# A minibinder against a mite 3-ketoacyl-ACP reductase subunit

The surface this binder covers is made of an exposed β-strand and the helices lying on either side of it. It belongs to the beta subunit of 3-ketoacyl-[acyl-carrier-protein] reductase from Oppiidae mites, and the sequence used may be just one domain of that protein. The binder, 77 residues long, sets one of its own strands alongside the target's, with neighbouring strands and a helix nearby.

Target sequence: MAQTLAYGPAKAGLDMITRVLALELGAKGIRVNAINPGIIHTTDTPDPMTALIYEVGKKIAPLKRLGQPLDIAKAVAFLASSDASFITGANLVVDGGVVYNVGAFNAL

Starting binder: MRRALLFFILKSGGGISIIIVTFLKEVDDEFLEKVIERVDELLEKLLKEVEENADPDDDEEDEFEFFLFRLFDNEEN

Computed backbone of the complex, before any changes:
Amino acid sequence: MAQTLAYGPAKAGLDMITRVLALELGAKGIRVNAINPGIIHTTDTPDPMTALIYEVGKKIAPLKRLGQPLDIAKAVAFLASSDASFITGANLVVDGGVVYNVGAFNAL
Amino acid sequence: MRRALLFFILKSGGGISIIIVTFLKEVDDEFLEKVIERVDELLEKLLKEVEENADPDDDEEDEFEFFLFRLFDNEEN
């Protein structure tokens, strides 16, 4: 079973809100961006369901590993920094490539 | 003379999402609060729309929460 756990209707709405705010606030010198993490390794003592999710995530992510909190922190720091000064309205999926693999799984 | 950074974190049964609002210039508290109110308004509308379109038996939608974090770039020069 190849399913993404990181994206749903609520997240699609958040992506739209991000763009709406970027449009409304851009002229005022405000950037608005979003990060959508994939499966992140947050515990070494997962319950059985979480352990299953971790094993599936490692297999379906093209990068073949779970994300770490530091992976997300680095993406947040970048988007918040002046290095991203011309980036607004962006929705950055940080999932090791999982979301792009869904189409291939569905074609199977 | 501070730049602000706002984080809105949405937590749901499907994971988290982070909205990052970055101010290029220093802003007064009144303007900052107006921006926060606008984001809260849009998030609340989203939550209502998600609930309206949800299957009544789909409990995953009942766990939507969001949190605001404020950071200020207070240069210690």

Every structure here is computed, and the effect of each edit is inferred from those models, not measured. Edits are always to the binder. Each design is made from, and compared with, the parent sequence, meaning the best one so far.

## The paired strand and its surroundings

What does L5E + L46A do? Leu5, on the binder's first strand, rests against the target's Ala80, while Leu46, on its helix, covers the target's Gly13, Leu14 and Ile17. Predicted affinity falls, and neither edit is kept. Glu5 only grazes Ala80, and Ala46 reaches just Ile17, which the binder's Leu43 now also touches. Lost nonpolar contact is a likely cause, though the cost cannot be divided between the edits.

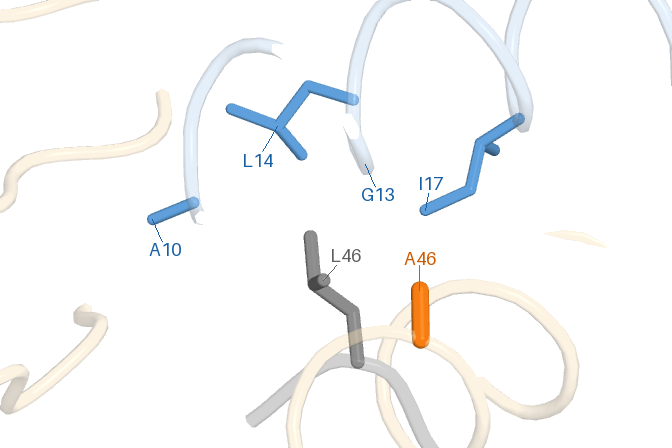
L46A beside the target's Ala10, Gly13, Leu14 and Ile17, with the old side chain gray, the new one orange and target residues blue. Dashes in these pictures mark polar contacts in a single prediction; the text follows the consensus of the predictions, so the two can differ.

How does I20D fare? Ile20 sits on the binder's second strand, the one that pairs with the target. Its backbone hydrogen-bonds to the target's Asn33, and its side chain lies among the target's Ile35, Val76, Leu79 and Ala80. Predicted affinity drops sharply, and the binder can no longer be placed reliably. Burying a negative charge in this nonpolar pocket is probably very costly.

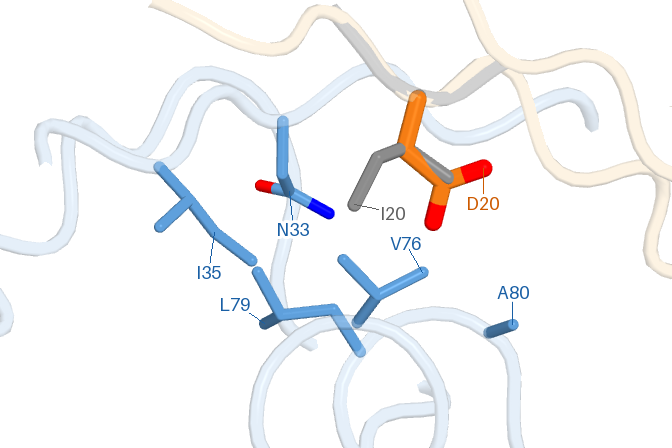
I20D with the target's Asn33, Ile35, Val76, Leu79 and Ala80.

What comes of L24F + L46A? Leu24, in the loop after the paired strand, touches the target's Gly29 and shares a backbone hydrogen bond with it. Leu46 covers the target's Gly13, Leu14 and Ile17. The pair is expected to hurt badly, and no dependable complex emerges. The ring may fit the loop poorly while alanine leaves a gap under the helix, but neither edit is tested alone.

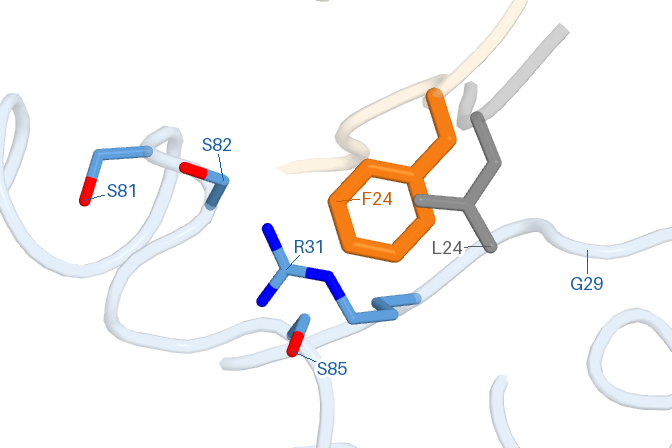
L24F near the target's Gly29, Arg31, Ser81, Ser82 and Ser85.

What about L5E + T22I + L24E + V35A? Leu5 meets the target's Ala80, and Thr22 and Leu24 pair through their backbones with the target's Arg31 and Gly29, also lying against them. Val35, on the binder's helix, brushes the target's Leu25 and Ile30. There is a large decrease in predicted affinity, with the binder's position left uncertain. Replacing two leucines with acids may be responsible, although no single edit can be blamed.

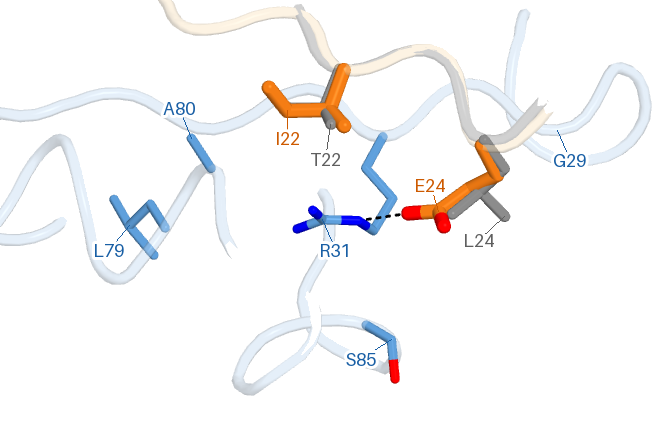
T22I and L24E with the target's Gly29, Arg31, Leu79, Ala80 and Ser85.

## The binder's helix and the strands beside it

What follows from K25A + R38L? The binder's loop residue Lys25 hardly reaches the target's Gly29, whereas Arg38, on the helix, forms a salt bridge with the target's Glu24. Predicted affinity decreases, so the parent sequence stays. The binder docks differently, with Leu38 against the target's Pro69, Leu70 and Ala73, and Ala25 making no lasting contact. This suggests that the salt bridge helps set the original orientation.

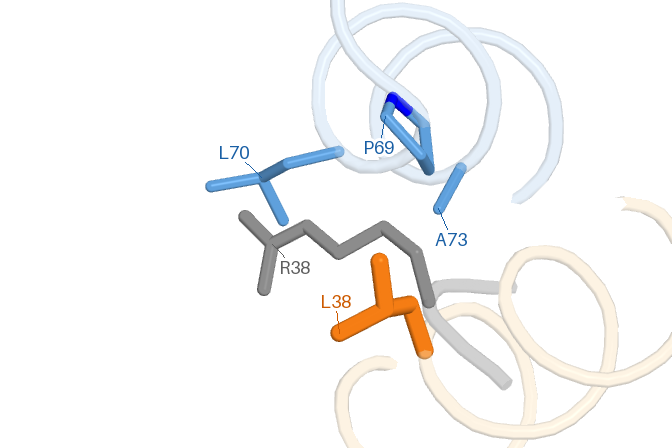
R38L by the target's Pro69, Leu70 and Ala73, with the old binder laid onto the new pose.

How does L5I + L10M + F23Y + V35L compare? The binder's Leu5, Leu10 and Phe23 lie against the target's Ala80, Leu14 and Ile30 respectively, and its Val35 skims the target's Leu25 and Ile30. Predicted affinity falls steeply, and the model settles on no trustworthy arrangement. Each edit is chemically mild, so small changes of shape may add up, but there are no contacts to show which matters.

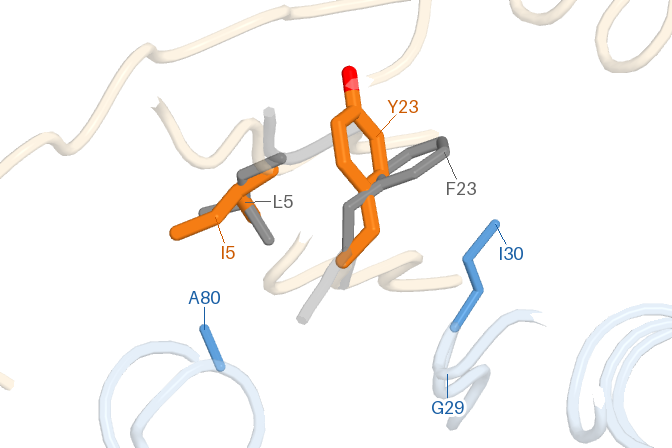
F23Y and L5I with the target's Gly29, Ile30 and Ala80.

What happens with I20W + R38I? Ile20 occupies the pocket formed by the target's Ile35, Val76, Leu79 and Ala80, and Arg38 pairs with the target's Glu24. These edits are expected to hurt, and where the binder sits becomes unclear. Tryptophan may be too large for the pocket, and isoleucine cannot form the salt bridge; either could account for the loss.

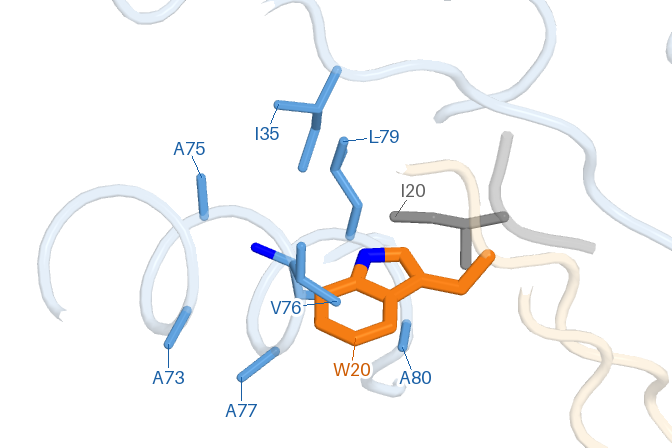
I20W laid onto the earlier design's pose, among target residues including Ile35, Val76, Leu79 and Ala80.

Where does I19V + V50A lead? Ile19, on the paired strand, lightly touches the target's Leu14, Thr18, Val32, Asn33 and Ala34, and Val50, on the helix, meets the target's Ala10. Predicted affinity decreases. Val19 does settle against Leu14, but Ala50 has no steady hold on the target. Shortening both side chains probably gives up more contact than it gains.

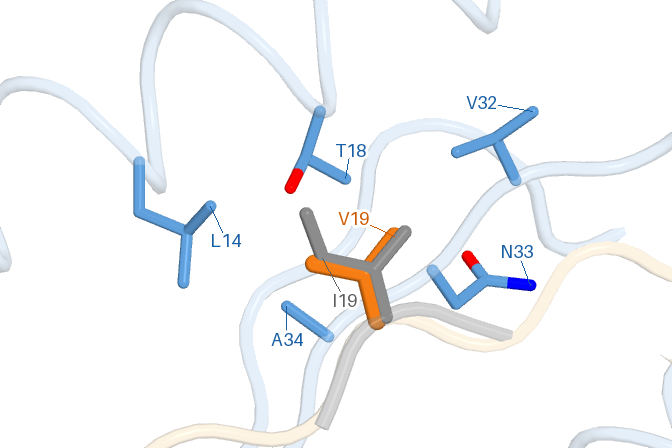
I19V with the target's Leu14, Thr18, Val32, Asn33 and Ala34.

What is the effect of F7Y + F31Y? Phe7, on the first strand, rests on the target's Val76, and Phe31, on the helix, lies against the target's Lys28 and Ile30. The added hydroxyls are expected to hurt, and both edits are dropped. Tyr7 loses steady contact with the target, and Tyr31 retains only Ile30. A polar tip may sit poorly in one or both of these largely nonpolar spots.

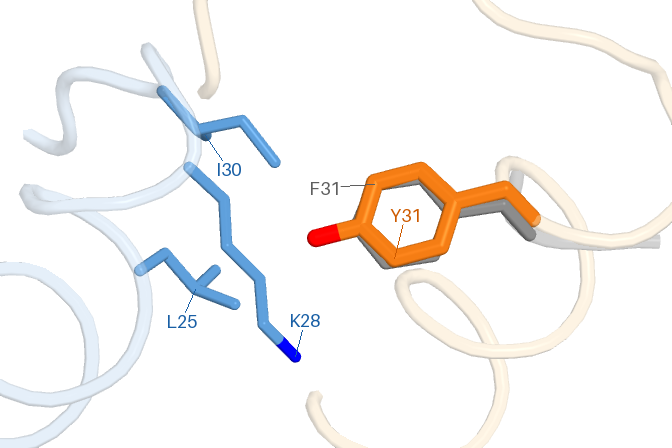
F31Y beside the target's Leu25, Lys28 and Ile30.

## Strand positions near the target's Leu14

What does L10V do? Leu10, on the binder's first strand, leans on the target's Leu14. Predicted affinity rises, and this design becomes the parent sequence. Val10 still touches Leu14, the binder's Phe64 now reaches it too, and the binder's Ser17 gains a hydrogen bond to the target's Lys11. Valine suits a β-strand, and its smaller size may let its neighbours come closer to the target.

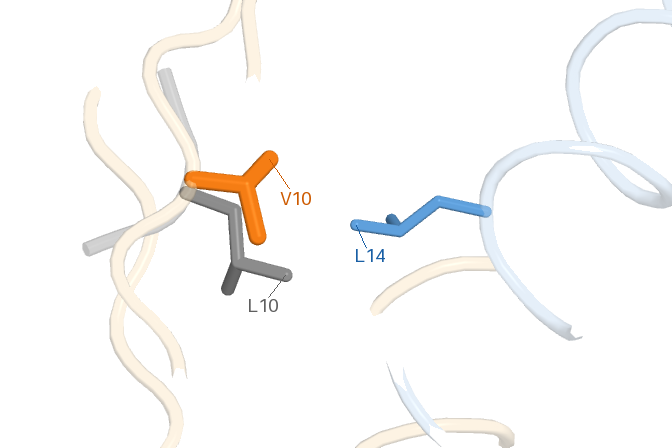
L10V against the target's Leu14.

How does I18Q fare? Ile18, on the paired strand, makes a backbone hydrogen bond with the target's Ile35. The edit is expected to hurt greatly, leaving no reliable picture of the complex. That bond does not explain the result, since glutamine has the same backbone. Isoleucine's branched, nonpolar side chain may be needed to hold the strand in shape.

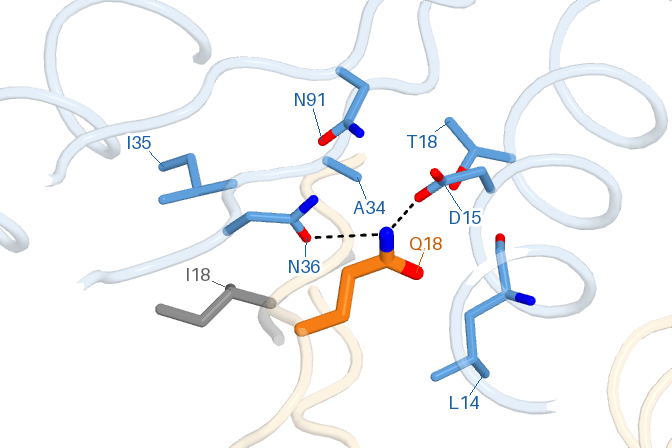
I18Q with nearby target residues, including Leu14, Ala34, Ile35 and Asn36.

What comes of L5K + S17T? Leu5 touches the target's Ala80, and Ser17, on the paired strand, hydrogen-bonds to the target's Lys11 and Asn36. Predicted affinity increases, and both edits enter the parent sequence. Thr17 keeps those bonds and adds contact with the target's Leu14. Lys5 still meets Ala80, which the binder's Phe7 now reaches and its Thr22 leaves. Threonine's extra methyl group is a plausible source of the gain, though lysine may share the credit.

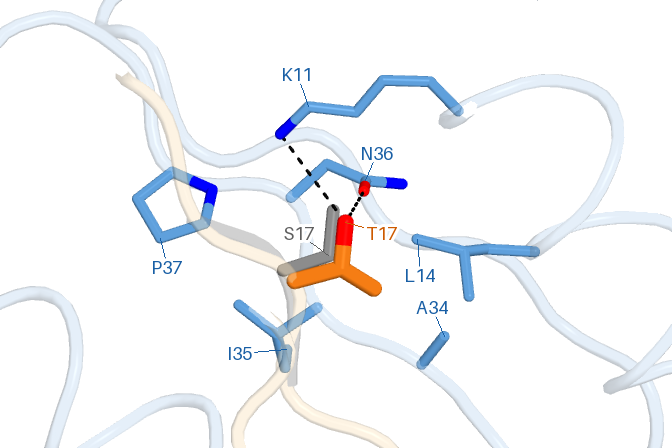
S17T with the target's Lys11, Leu14, Ala34, Ile35, Asn36 and Pro37.

## Along the paired strand

What happens with F7L + I19Y + T22Y + F23V? Phe7 covers the target's Val76 and Ala80, and Ile19 brushes target residues including Leu14 and Val32. Thr22 pairs with the target's Arg31, and Phe23 rests on the target's Ile30. Predicted affinity falls a long way, and the binder's placement is doubtful. Removing two rings and adding two elsewhere may leave both gaps and crowding, but the effects cannot be separated.

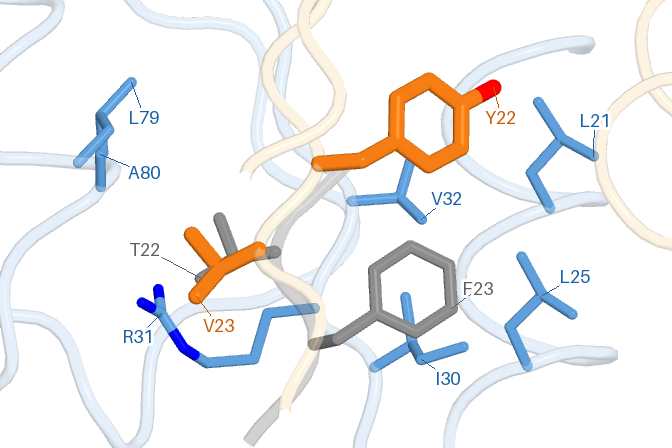
T22Y and F23V among target residues including Ile30, Arg31, Val32 and Ala80.

What about I16M + I18V + I20T + F23L? Ile16 bonds through its backbone to the target's Lys11 and touches the target's Pro37. Ile18 and Ile20 pair with the target's Ile35 and Asn33, and both meet its Val76, while Phe23 lies on its Ile30. Predicted affinity decreases markedly, with no convincing docked structure. Several smaller side chains along one strand may remove too much packing at once.

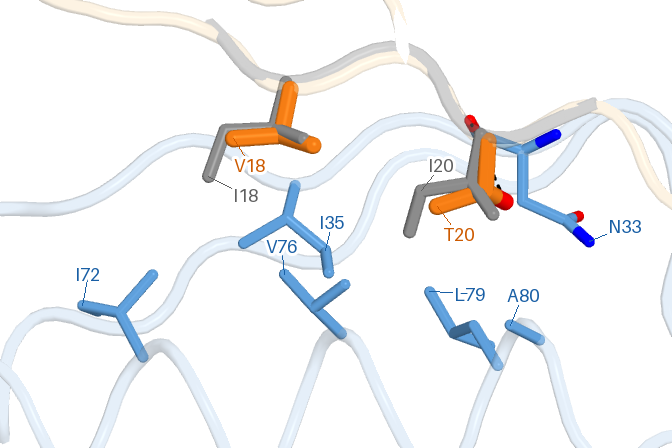
I20T and I18V with the target's Asn33, Ile35, Ile72, Val76, Leu79 and Ala80.

And I20T alone? Ile20 pairs with the target's Asn33 and fills the pocket of the target's Ile35, Val76, Leu79 and Ala80. Predicted affinity is essentially unchanged, and the parent sequence is retained. Thr20 gives up the pocket contacts but keeps the pairing and adds a hydrogen bond to the backbone of Asn33. The binder's Lys5 also bonds to the backbone of Ala80. These bonds may offset the lost packing, and this edit by itself does not explain the previous design's drop.

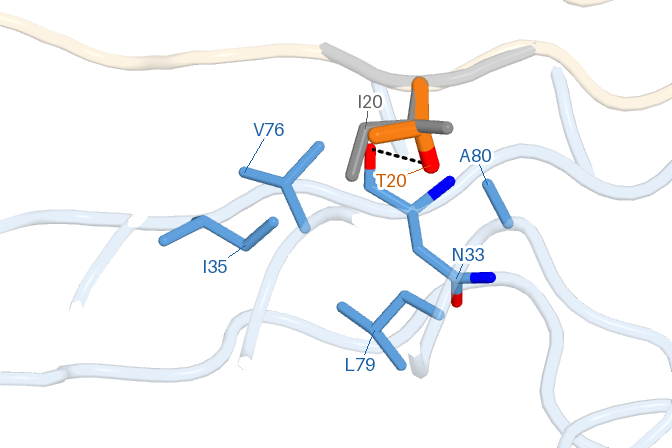
I20T with the target's Asn33, Ile35, Val76, Leu79 and Ala80.

How does I16L + I18S compare? Ile16 meets the target's Lys11 and Pro37, and Ile18 pairs with the target's Ile35 and touches its Val76. A steep fall in predicted affinity follows, and the model cannot position the binder with confidence. As with I18Q, a polar residue replaces Ile18, making serine the likelier cause, although Leu16 may contribute.

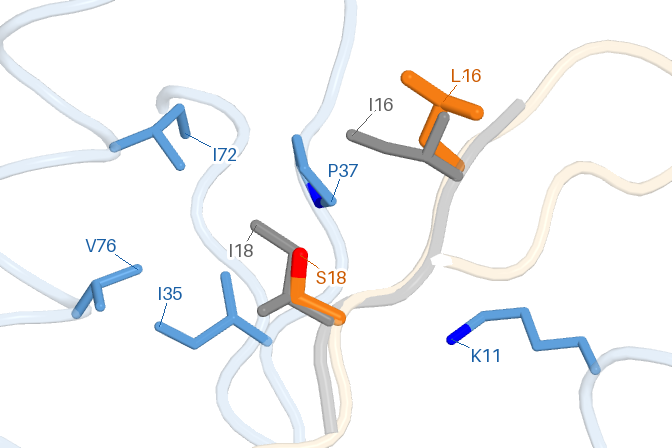
I18S and I16L near the target's Lys11, Ile35, Pro37, Ile72 and Val76.

What is the effect of G15R + I19L + T22I + L47K? Gly15 grazes the target's Lys11, and Ile19 lightly touches the target's Leu14, Thr18, Val32, Asn33 and Ala34. Thr22 pairs with and lies against the target's Arg31, while Leu47, on the helix, has no steady target contact. Predicted affinity rises, and all the edits are kept. Leu19 fits against Thr18 and Val32, and Ile22 holds Arg31 while adding the target's Ala80, which the binder's Lys5 releases. Arg15 only skims the target's Ala6 and Tyr7, and Lys47 stays clear. Fuller nonpolar contact at positions 19 and 22 is the likely reason, though no edit is isolated, and T22I earlier appeared in a design predicted to bind far more weakly.

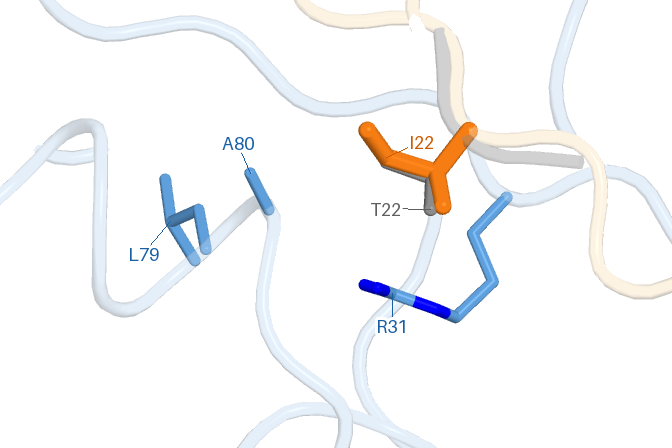
T22I with the target's Arg31, Leu79 and Ala80.

## The whole interface

The best design overall carries L5K + L10V + G15R + S17T + I19L + T22I + L47K. Its predicted affinity is far above that of the starting binder, and its interface is modelled with confidence.

Final binder: MRRAKLFFIVKSGGRITILIVIFLKEVDDEFLEKVIERVDELLEKLKKEVEENADPDDDEEDEFEFFLFRLFDNEEN

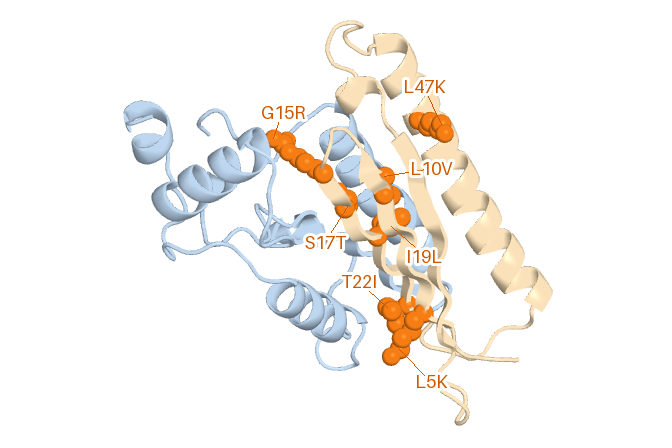
The final complex, with the target pale blue, the binder pale orange and the side chains that differ from the start as orange spheres.

The predictions favor a binder that extends the target's sheet, with binder residues 18, 20, 22 and 24 pairing through their backbones with the target's Ile35, Asn33, Arg31 and Gly29. They favor isoleucine at position 18, and a medium, branched, uncharged side chain at 20, where isoleucine and threonine do about equally well. The binder's Leu19 and Ile22 add nonpolar contact along this strand. Near the target's Leu14, the models prefer a compact valine at binder position 10 and, with less certainty, a threonine at 17 that also hydrogen-bonds to the target's Asn36.

Around the strand, the best design keeps Phe7 on the target's Val76 and Ala80, and Phe23 and Phe31 on its Ile30. The binder's helix lays Val39, Leu42, Leu46 and Val50 along the target's helix from Leu21 to Ala10, while its Arg38 pairs with the target's Glu24.

The clearest things to avoid, by these predictions, are aspartate at binder position 20 and a polar side chain at 18. On weaker evidence from combined edits, they also disfavor tryptophan at 20, alanine at 46 or 50, tyrosine at 7 or 31, replacing Phe23 or Leu24, and giving up the Arg38 salt bridge.